# Mutating an antibody Fv against ThiS

The binder covers a face of β-strands and adjoining loops, with both hydrophobic and charged side chains, on the thiamine biosynthesis protein ThiS from Thermodesulfobacteriota.

Target sequence: MDIICNGEQKNISPLTTLQDLALTLGLNPRGIVAELNGKIVEHGSFAEHTLREGDRVELIRFVGGG

Starting Fv: VH: QVQLQQSGTELMRPGASVKISCKAFGYTFTSGYMNWMKQRPGQGLDWIGYIYPKSGIATNNRKFKGKATLTVDRSSSTAYMELSSLTSEDSAVYYCARRGAMSPIFDYWGQGTLVTVSA VL: DIVLTQSPTYLAVSLGQRATISCRASESFPEGVPNFLHWYQQKPGQPPKLLIYRASTLQSGIPARFSGSGSRTDFTLTINPVETDDVATYYCQQSLQRPTTFGSGTKLEIK

Predicted structure:
Amino acid sequence: MDIICNGEQKNISPLTTLQDLALTLGLNPRGIVAELNGKIVEHGSFAEHTLREGDRVELIRFVGGG
Amino acid sequence: QVQLQQSGTELMRPGASVKISCKAFGYTFTSGYMNWMKQRPGQGLDWIGYIYPKSGIATNNRKFKGKATLTVDRSSSTAYMELSSLTSEDSAVYYCARRGAMSPIFDYWGQGTLVTVSA
Amino acid sequence: DIVLTQSPTYLAVSLGQRATISCRASESFPEGVPNFLHWYQQKPGQPPKLLIYRASTLQSGIPARFSGSGSRTDFTLTINPVETDDVATYYCQQSLQRPTTFGSGTKLEIK
Repeated sequence: MDIICNGEQKNISPLTTLQDLALTLGLNPRGIVAELNGKIVEHGSFAEHTLREGDRVELIRFVGGG
Repeated sequence: QVQLQQSGTELMRPGASVKISCKAFGYTFTSGYMNWMKQRPGQGLDWIGYIYPKSGIATNNRKFKGKATLTVDRSSSTAYMELSSLTSEDSAVYYCARRGAMSPIFDYWGQGTLVTVSA
Repeated sequence: DIVLTQSPTYLAVSLGQRATISCRASESFPEGVPNFLHWYQQKPGQPPKLLIYRASTLQSGIPARFSGSGSRTDFTLTINPVETDDVATYYCQQSLQRPTTFGSGTKLEIK
């Protein structure tokens, strides 16, 4: 299925979560937030958000302690 | 160094369309988002939308849906905004501004393009 | 949409004194994520210039007399001490939620 991640179309497997996406991209989930379809999702909820066809995700770097 | 150079002042009639350019220098044009803002005289800023130059995918503020169309020409590292069906309400300074791919801020801004729509 | 209301609209401060500019958000910024509220300075005929991002982080090249604080709905930009170069209009901006929005603005003058 296709999503838009940080402005790029990406083909991902069904049942991929925000956590899976972040890890696949080599990102530490604790070091980022995600804007999913215009709303911020904190890292603690990433595993609860299964991505769907056409979802728009913006991964943003977290600077909470340097 | 990063620089965004916008096209010059536009004097327009109501009902016309205008296309404003924003040429990027000093960074990889496809590495971030190009945003557009509207500022009417003596007023604050309205976010129009952004476009990701690598994909050409744009997202507009619904307030500007049907008014503003965002495009890019990757070969010239230039972003464009077209304003259609101009009215006096479109008279403003328009800015382009870069946002880094994983950044929440506008770190570099163009100099602004004045658009004046007169009867 | 998140509305950002700044106060005061006009602020006159003596040279060398402290200036305090407030930004109140119509929705609370969540705890547990960075405060995506940012401050810009704009002088006439110029584009906005970033001063502070994520509520309290000073942008590179900005003097240390600028600082930011706040959380939830109430955010503050502080200029201490105020210098003549600080005469400008100041805007807060939120990037917590699309559409990103800007505050109503505060014009700083030296009295």

All structures and binding outcomes here are computed predictions, not measurements. Binder residues carry H: (heavy chain) or L: (light chain), target residues have no prefix, and numbering is sequential along each chain. The starting Fv, which cannot be placed reliably on ThiS, is the first running best.

## Round 1

The mutations are Y to H at position H:50, V to F at L:33 and F to Y at L:36, whose original contacts are unknown. Predicted consequence: weakened binding. The placement remains uncertain, so contacts offer no explanation, and the start is retained.

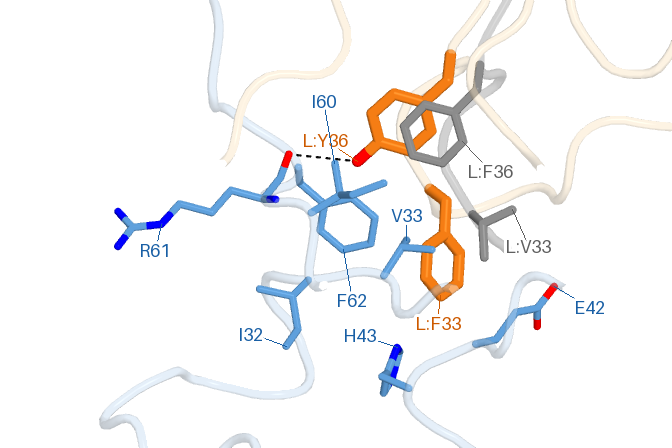
V to F at L:33 and F to Y at L:36 (old side chains gray, new orange) appear near target V33, I60 and F62 (blue). These views use one predicted model apiece and draw its polar contacts as dashes; the text counts only contacts that most of the models share.

## Round 2

A becomes E at position H:101 in CDR-H3, where the alanine has no known partner. Modelled binding after this mutation: about unchanged. The glutamate finds no lasting contact, which may be why it matters little. It is not kept.

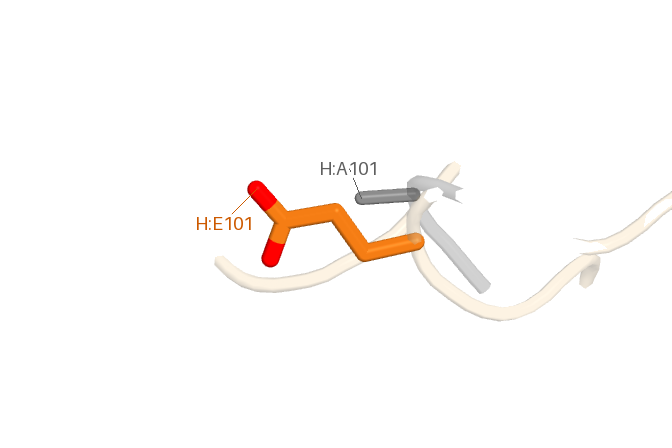
A to E at H:101, with no target residue near enough to draw.

## Round 3

This round combines K to R at position H:54, V to F at L:33 and T to Y at L:100, again without known contacts. Predicted affinity goes down. There is still no dependable complex to interpret, and the start remains the running best.

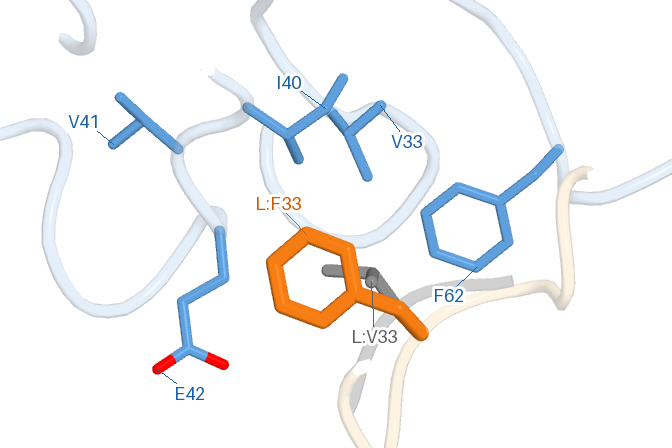
V to F at L:33, near target V33, I40 and F62.

## Round 4

R becomes K at position L:98 in CDR-L3, where the arginine's contacts are undefined. The expected effect is that binding gets stronger, and this becomes the running best.

The Fv now settles into a defined position. L:K98 rests against E35, forms salt bridges with E35 and E58, and shares a backbone hydrogen bond with G38. Since the charge is unchanged, shape probably matters: lysine's compact amine may fit these carboxylates better than arginine's broad, flat guanidinium.

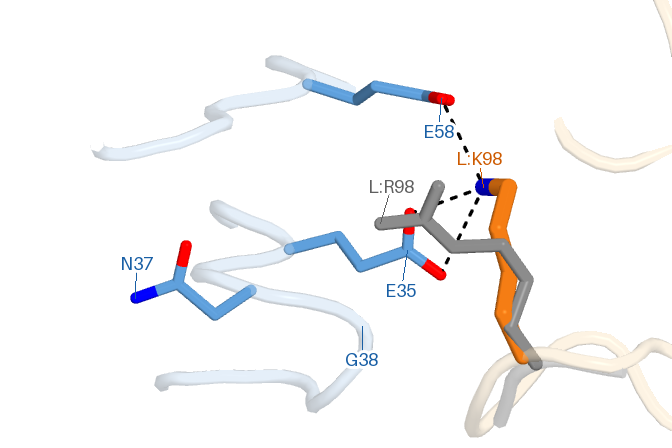
R to K at L:98, near target E35, G38 and E58.

## Round 5

The mutations are T to W at position H:59, I to E at H:105 and F to Y at L:36. Beforehand, H:T59 hydrogen-bonds to R56, H:I105 grazes G66, and L:F36 lies against V33, I40 and I60. The variant is predicted to be affinity-enhancing, and all three carry forward.

H:W59 spreads over N37, G38 and R56, H:E105 has no stable partner, and L:Y36 keeps only I40 and I60. Elsewhere, H:I57 meets I4, the H:A58 backbone bonds to R56 and L:R54 reaches G64, while H:M102 leaves L27. The broad indole plausibly helps, but its contribution is not isolated.

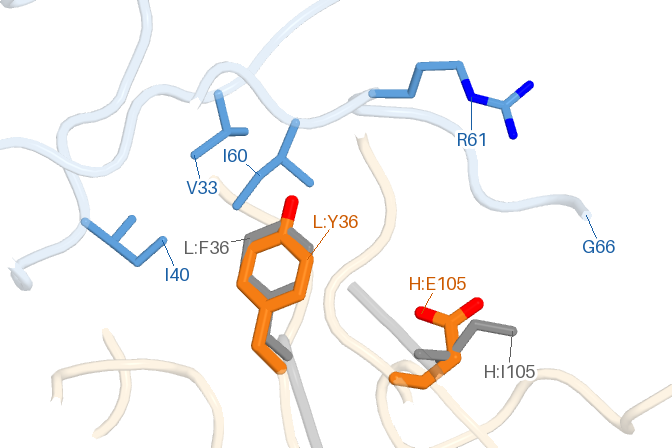
F to Y at L:36 and I to E at H:105, with target V33, I40, I60 and G66.

## Round 6

P becomes L at position H:104, V becomes F at L:33 and K becomes R at L:98. H:P104 brushes I60, L:V33 touches V33, I40 and E42, and L:K98 holds E35, G38 and E58. Affinity is estimated to be far lower than that of the running best, which stays. The Fv loses its defined placement, and any of the three could contribute.

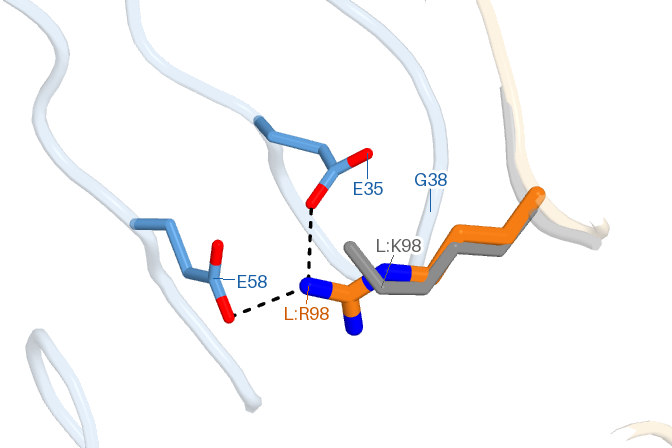
K to R at L:98, near target E35, G38 and E58.

## Round 7

K to R at position L:98 now comes alone, replacing the lysine that bridges E35 and E58. Predicted consequence: greatly weakened binding. This mutation suffices to unsettle the complex, suggesting that positive charge alone is not enough here. Lysine stays.

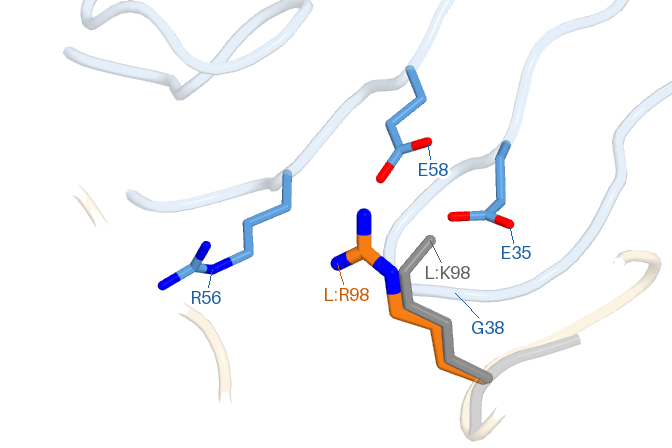
K to R at L:98, overlaid on the earlier pose beside target E35, G38, R56 and E58.

## Round 8

The mutations are Y to I at position H:52, V to K at L:33 and L to M at L:96. H:Y52 covers G7 and E8, L:V33 meets V33, I40 and E42, and L:L96 holds I40 through packing and a backbone hydrogen bond. Modelled binding afterward: sharply reduced.

No reliable placement emerges, and the variant is dropped. A charge beside hydrophobic V33 and I40 could be costly, as could losing the aromatic ring.

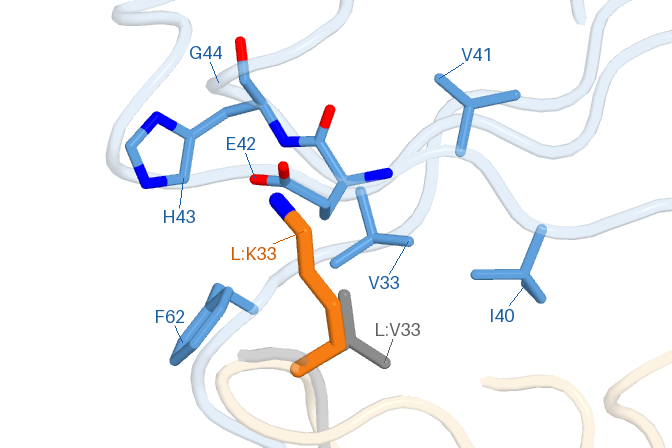
V to K at L:33, overlaid on the earlier pose near target V33, I40 and E42.

## Round 9

Y becomes T at position H:33, A becomes D at H:101 and P becomes G at L:34. H:Y33 lies on N6 and hydrogen-bonds to the G7 backbone, H:A101 skims N6 and L59, and L:P34 sits against F62. Predicted affinity goes down steeply, so none is kept.

H:T33 only grazes E58, L:G34 only grazes E42, and H:D101 finds no steady partner. H:Y50 also loses its packing against E58. Removing the tyrosine and proline rings probably costs surface fit, and glycine may loosen CDR-L1.

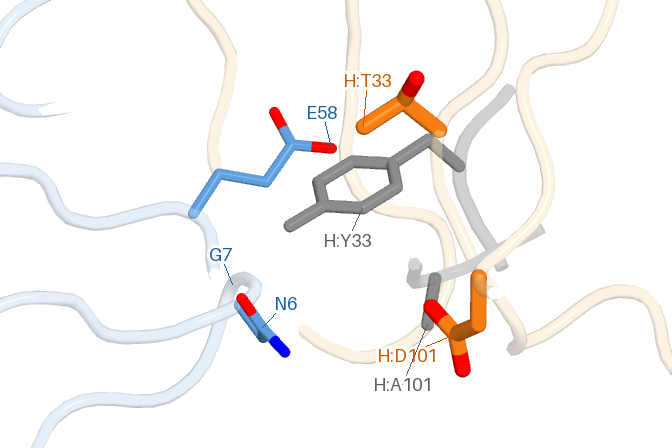
Y to T at H:33 and A to D at H:101, with target N6, G7 and E58.

## Round 10

S becomes T at position H:103, where serine lightly touches R61 and G65. The expected effect is that binding gets neither stronger nor weaker. Threonine makes no persistent contact, consistent with a peripheral side chain, and serine stays.

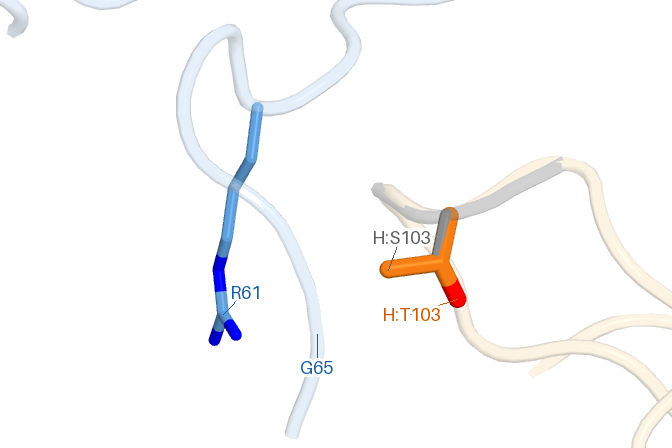
S to T at H:103, near target R61 and G65.

## Round 11

The mutations are Y to N at position H:52, S to M at H:103 and V to A at L:33. H:Y52 contacts G7 and E8, H:S103 brushes R61 and G65, and L:V33 contacts V33, I40 and E42. The variant is predicted to be strongly affinity-lowering and is discarded. Its placement is uncertain, perhaps because the smaller residues at H:52 and L:33 supply too little packing.

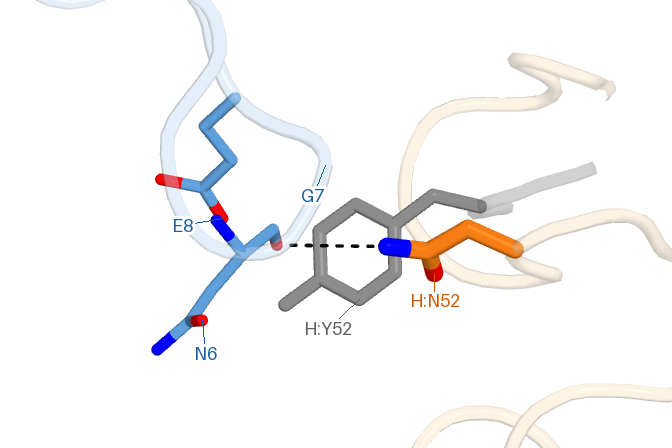
Y to N at H:52, near target N6, G7 and E8.

## Round 12

Y returns to F at position L:36, where tyrosine touches I40 and I60. Affinity is estimated to be higher than that of the running best, which this variant replaces.

L:F36 adds V33 to those contacts. L:P34 also reaches V33, L:V33 trades E42 for H43, and L:Y53 gains G65, while L:R54 leaves V63. This hydrophobic patch seems to prefer a ring without a hydroxyl. The gain in round 5 therefore probably comes from one or both heavy-chain mutations.

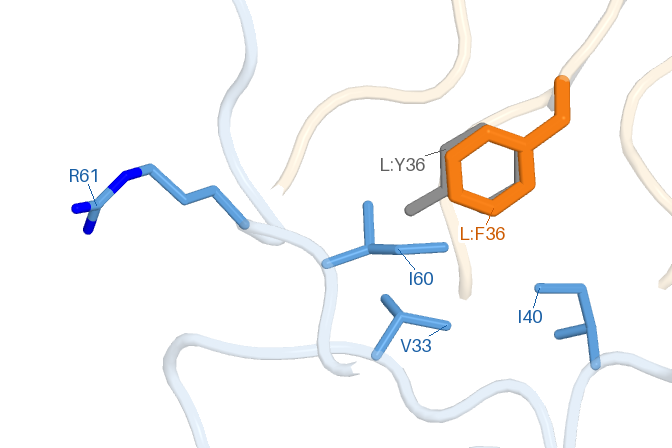
Y to F at L:36, near target V33, I40 and I60.

## Round 13

K to R at position L:98 is tried on the new running best, where lysine still engages E35, G38 and E58. Predicted consequence: greatly weakened binding. Lysine stays.

This time the complex is interpretable: L:R98 keeps E35 and G38 but lacks the E58 salt bridge. H:Y50 loses its packing on E58, H:A58 its bond to R56, and H:W59 its contact with N37. The bulkier head group apparently disturbs its neighbors too.

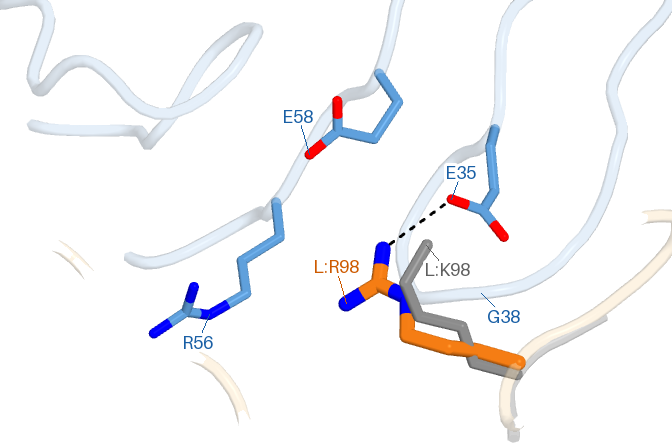
K to R at L:98, with target E35, G38, R56 and E58.

## Round 14

Y becomes R at position H:33, A becomes G at H:58 and F becomes D at L:36. H:Y33 lies over N6 and G7, the H:A58 backbone bonds to R56, and L:F36 covers V33, I40 and I60. Modelled binding afterward: sharply reduced. None carries forward.

H:R33 gains a salt bridge with E58 and H:G58 keeps the backbone bond, but L:D36 scarcely reaches I40. The new ion pair probably cannot repay the lost aromatic packing and a carboxylate facing a hydrophobic patch.

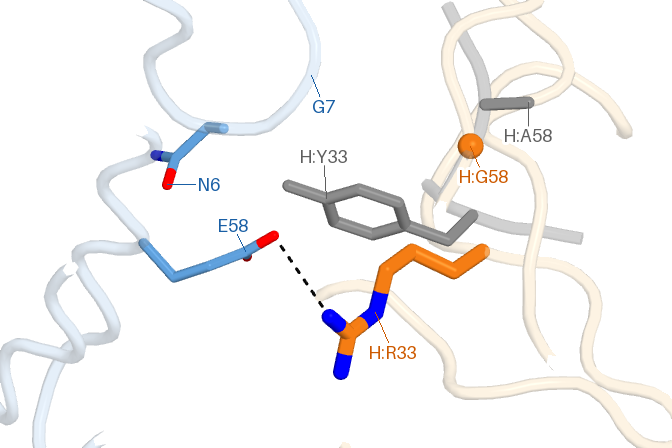
Y to R at H:33 and A to G at H:58, with target N6, G7 and E58.

## Round 15

R becomes G at position H:99 in CDR-H3, where arginine forms a salt bridge with E58. Predicted affinity goes far down, and arginine stays.

Glycine makes no lasting contact, and H:Y50 stops packing against E58. H:Y33 now hydrogen-bonds to E58, but a neutral partner seems a poor substitute for the charge. Added loop flexibility may also hurt.

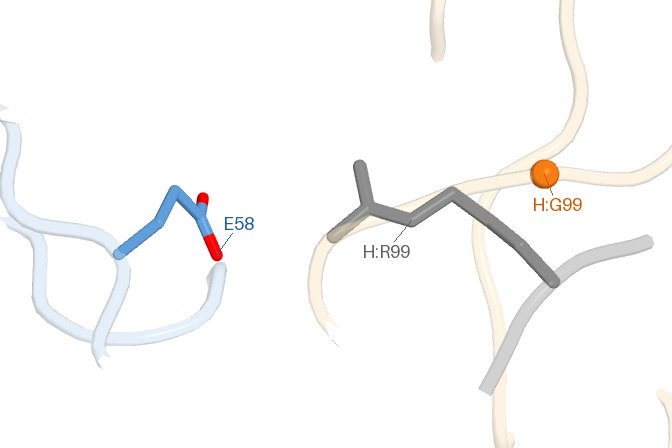
R to G at H:99, beside target E58.

## Round 16

The mutations are Y to N at position H:52, R to H at H:99 and L to I at L:96. H:Y52 touches G7 and E8, H:R99 pairs with E58, and L:L96 holds I40. The expected effect is that binding gets weaker, so the running best stands.

H:N52 touches G7 and hydrogen-bonds to the N6 backbone, and L:I96 preserves the I40 contacts. H:H99, shorter and probably neutral, has no steady partner, making the lost salt bridge a plausible cause.

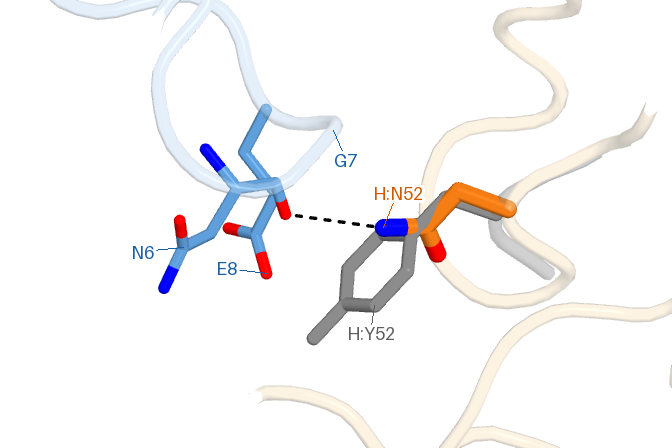
Y to N at H:52, with target N6, G7 and E8.

## Round 17

Y becomes N at position H:52, P becomes E at L:34 and K becomes R at L:98. H:Y52 meets G7 and E8, L:P34 meets V33 and F62, and L:K98 engages E35, G38 and E58. The variant is predicted to be strongly affinity-lowering and is dropped. It cannot be placed reliably; the arginine could suffice to explain this, though the others may contribute.

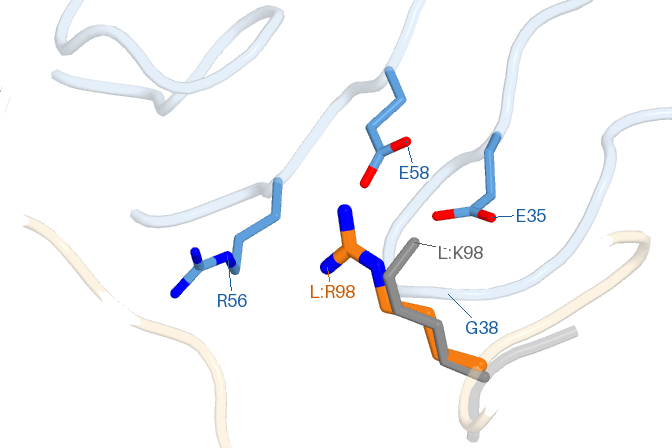
K to R at L:98, overlaid on the earlier pose near target E35, G38, R56 and E58.

## The final design

The overall best comes from round 12 and is predicted to bind far better than the start, with a confidently modelled interface. It carries T to W at H:59, I to E at H:105 and R to K at L:98.

Final Fv: VH: QVQLQQSGTELMRPGASVKISCKAFGYTFTSGYMNWMKQRPGQGLDWIGYIYPKSGIAWNNRKFKGKATLTVDRSSSTAYMELSSLTSEDSAVYYCARRGAMSPEFDYWGQGTLVTVSA VL: DIVLTQSPTYLAVSLGQRATISCRASESFPEGVPNFLHWYQQKPGQPPKLLIYRASTLQSGIPARFSGSGSRTDFTLTINPVETDDVATYYCQQSLQKPTTFGSGTKLEIK

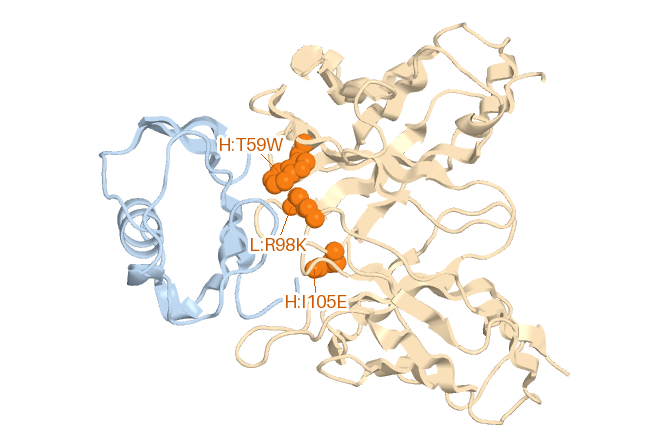
The final complex shows ThiS in pale blue and the Fv in pale orange, with side chains that differ from the start as orange spheres.

## What ThiS wants from a binder

The predictions most clearly favor well-fitted positive charges at the acidic patch: lysine at L:98 for E35 and E58, and arginine at H:99 for E58. On the hydrophobic patch of V33, I40 and I60, they favor phenylalanine over tyrosine at L:36.

With less certainty, because these positions change only in combinations, they favor aromatics at H:33 and H:52 over N6 to E8, tryptophan at H:59 against N37, G38 and R56, and nonpolar valine and proline at L:33 and L:34. Backbone hydrogen bonds from L:96 to I40, L:98 to G38 and H:102 to R61 also support the modelled interface, while the side chains at H:101 and H:103 appear peripheral.

The predictions argue against arginine at L:98 and against removing the charge at H:99. More tentatively, they disfavor shrinking the contact aromatics or placing charges against the hydrophobic patch.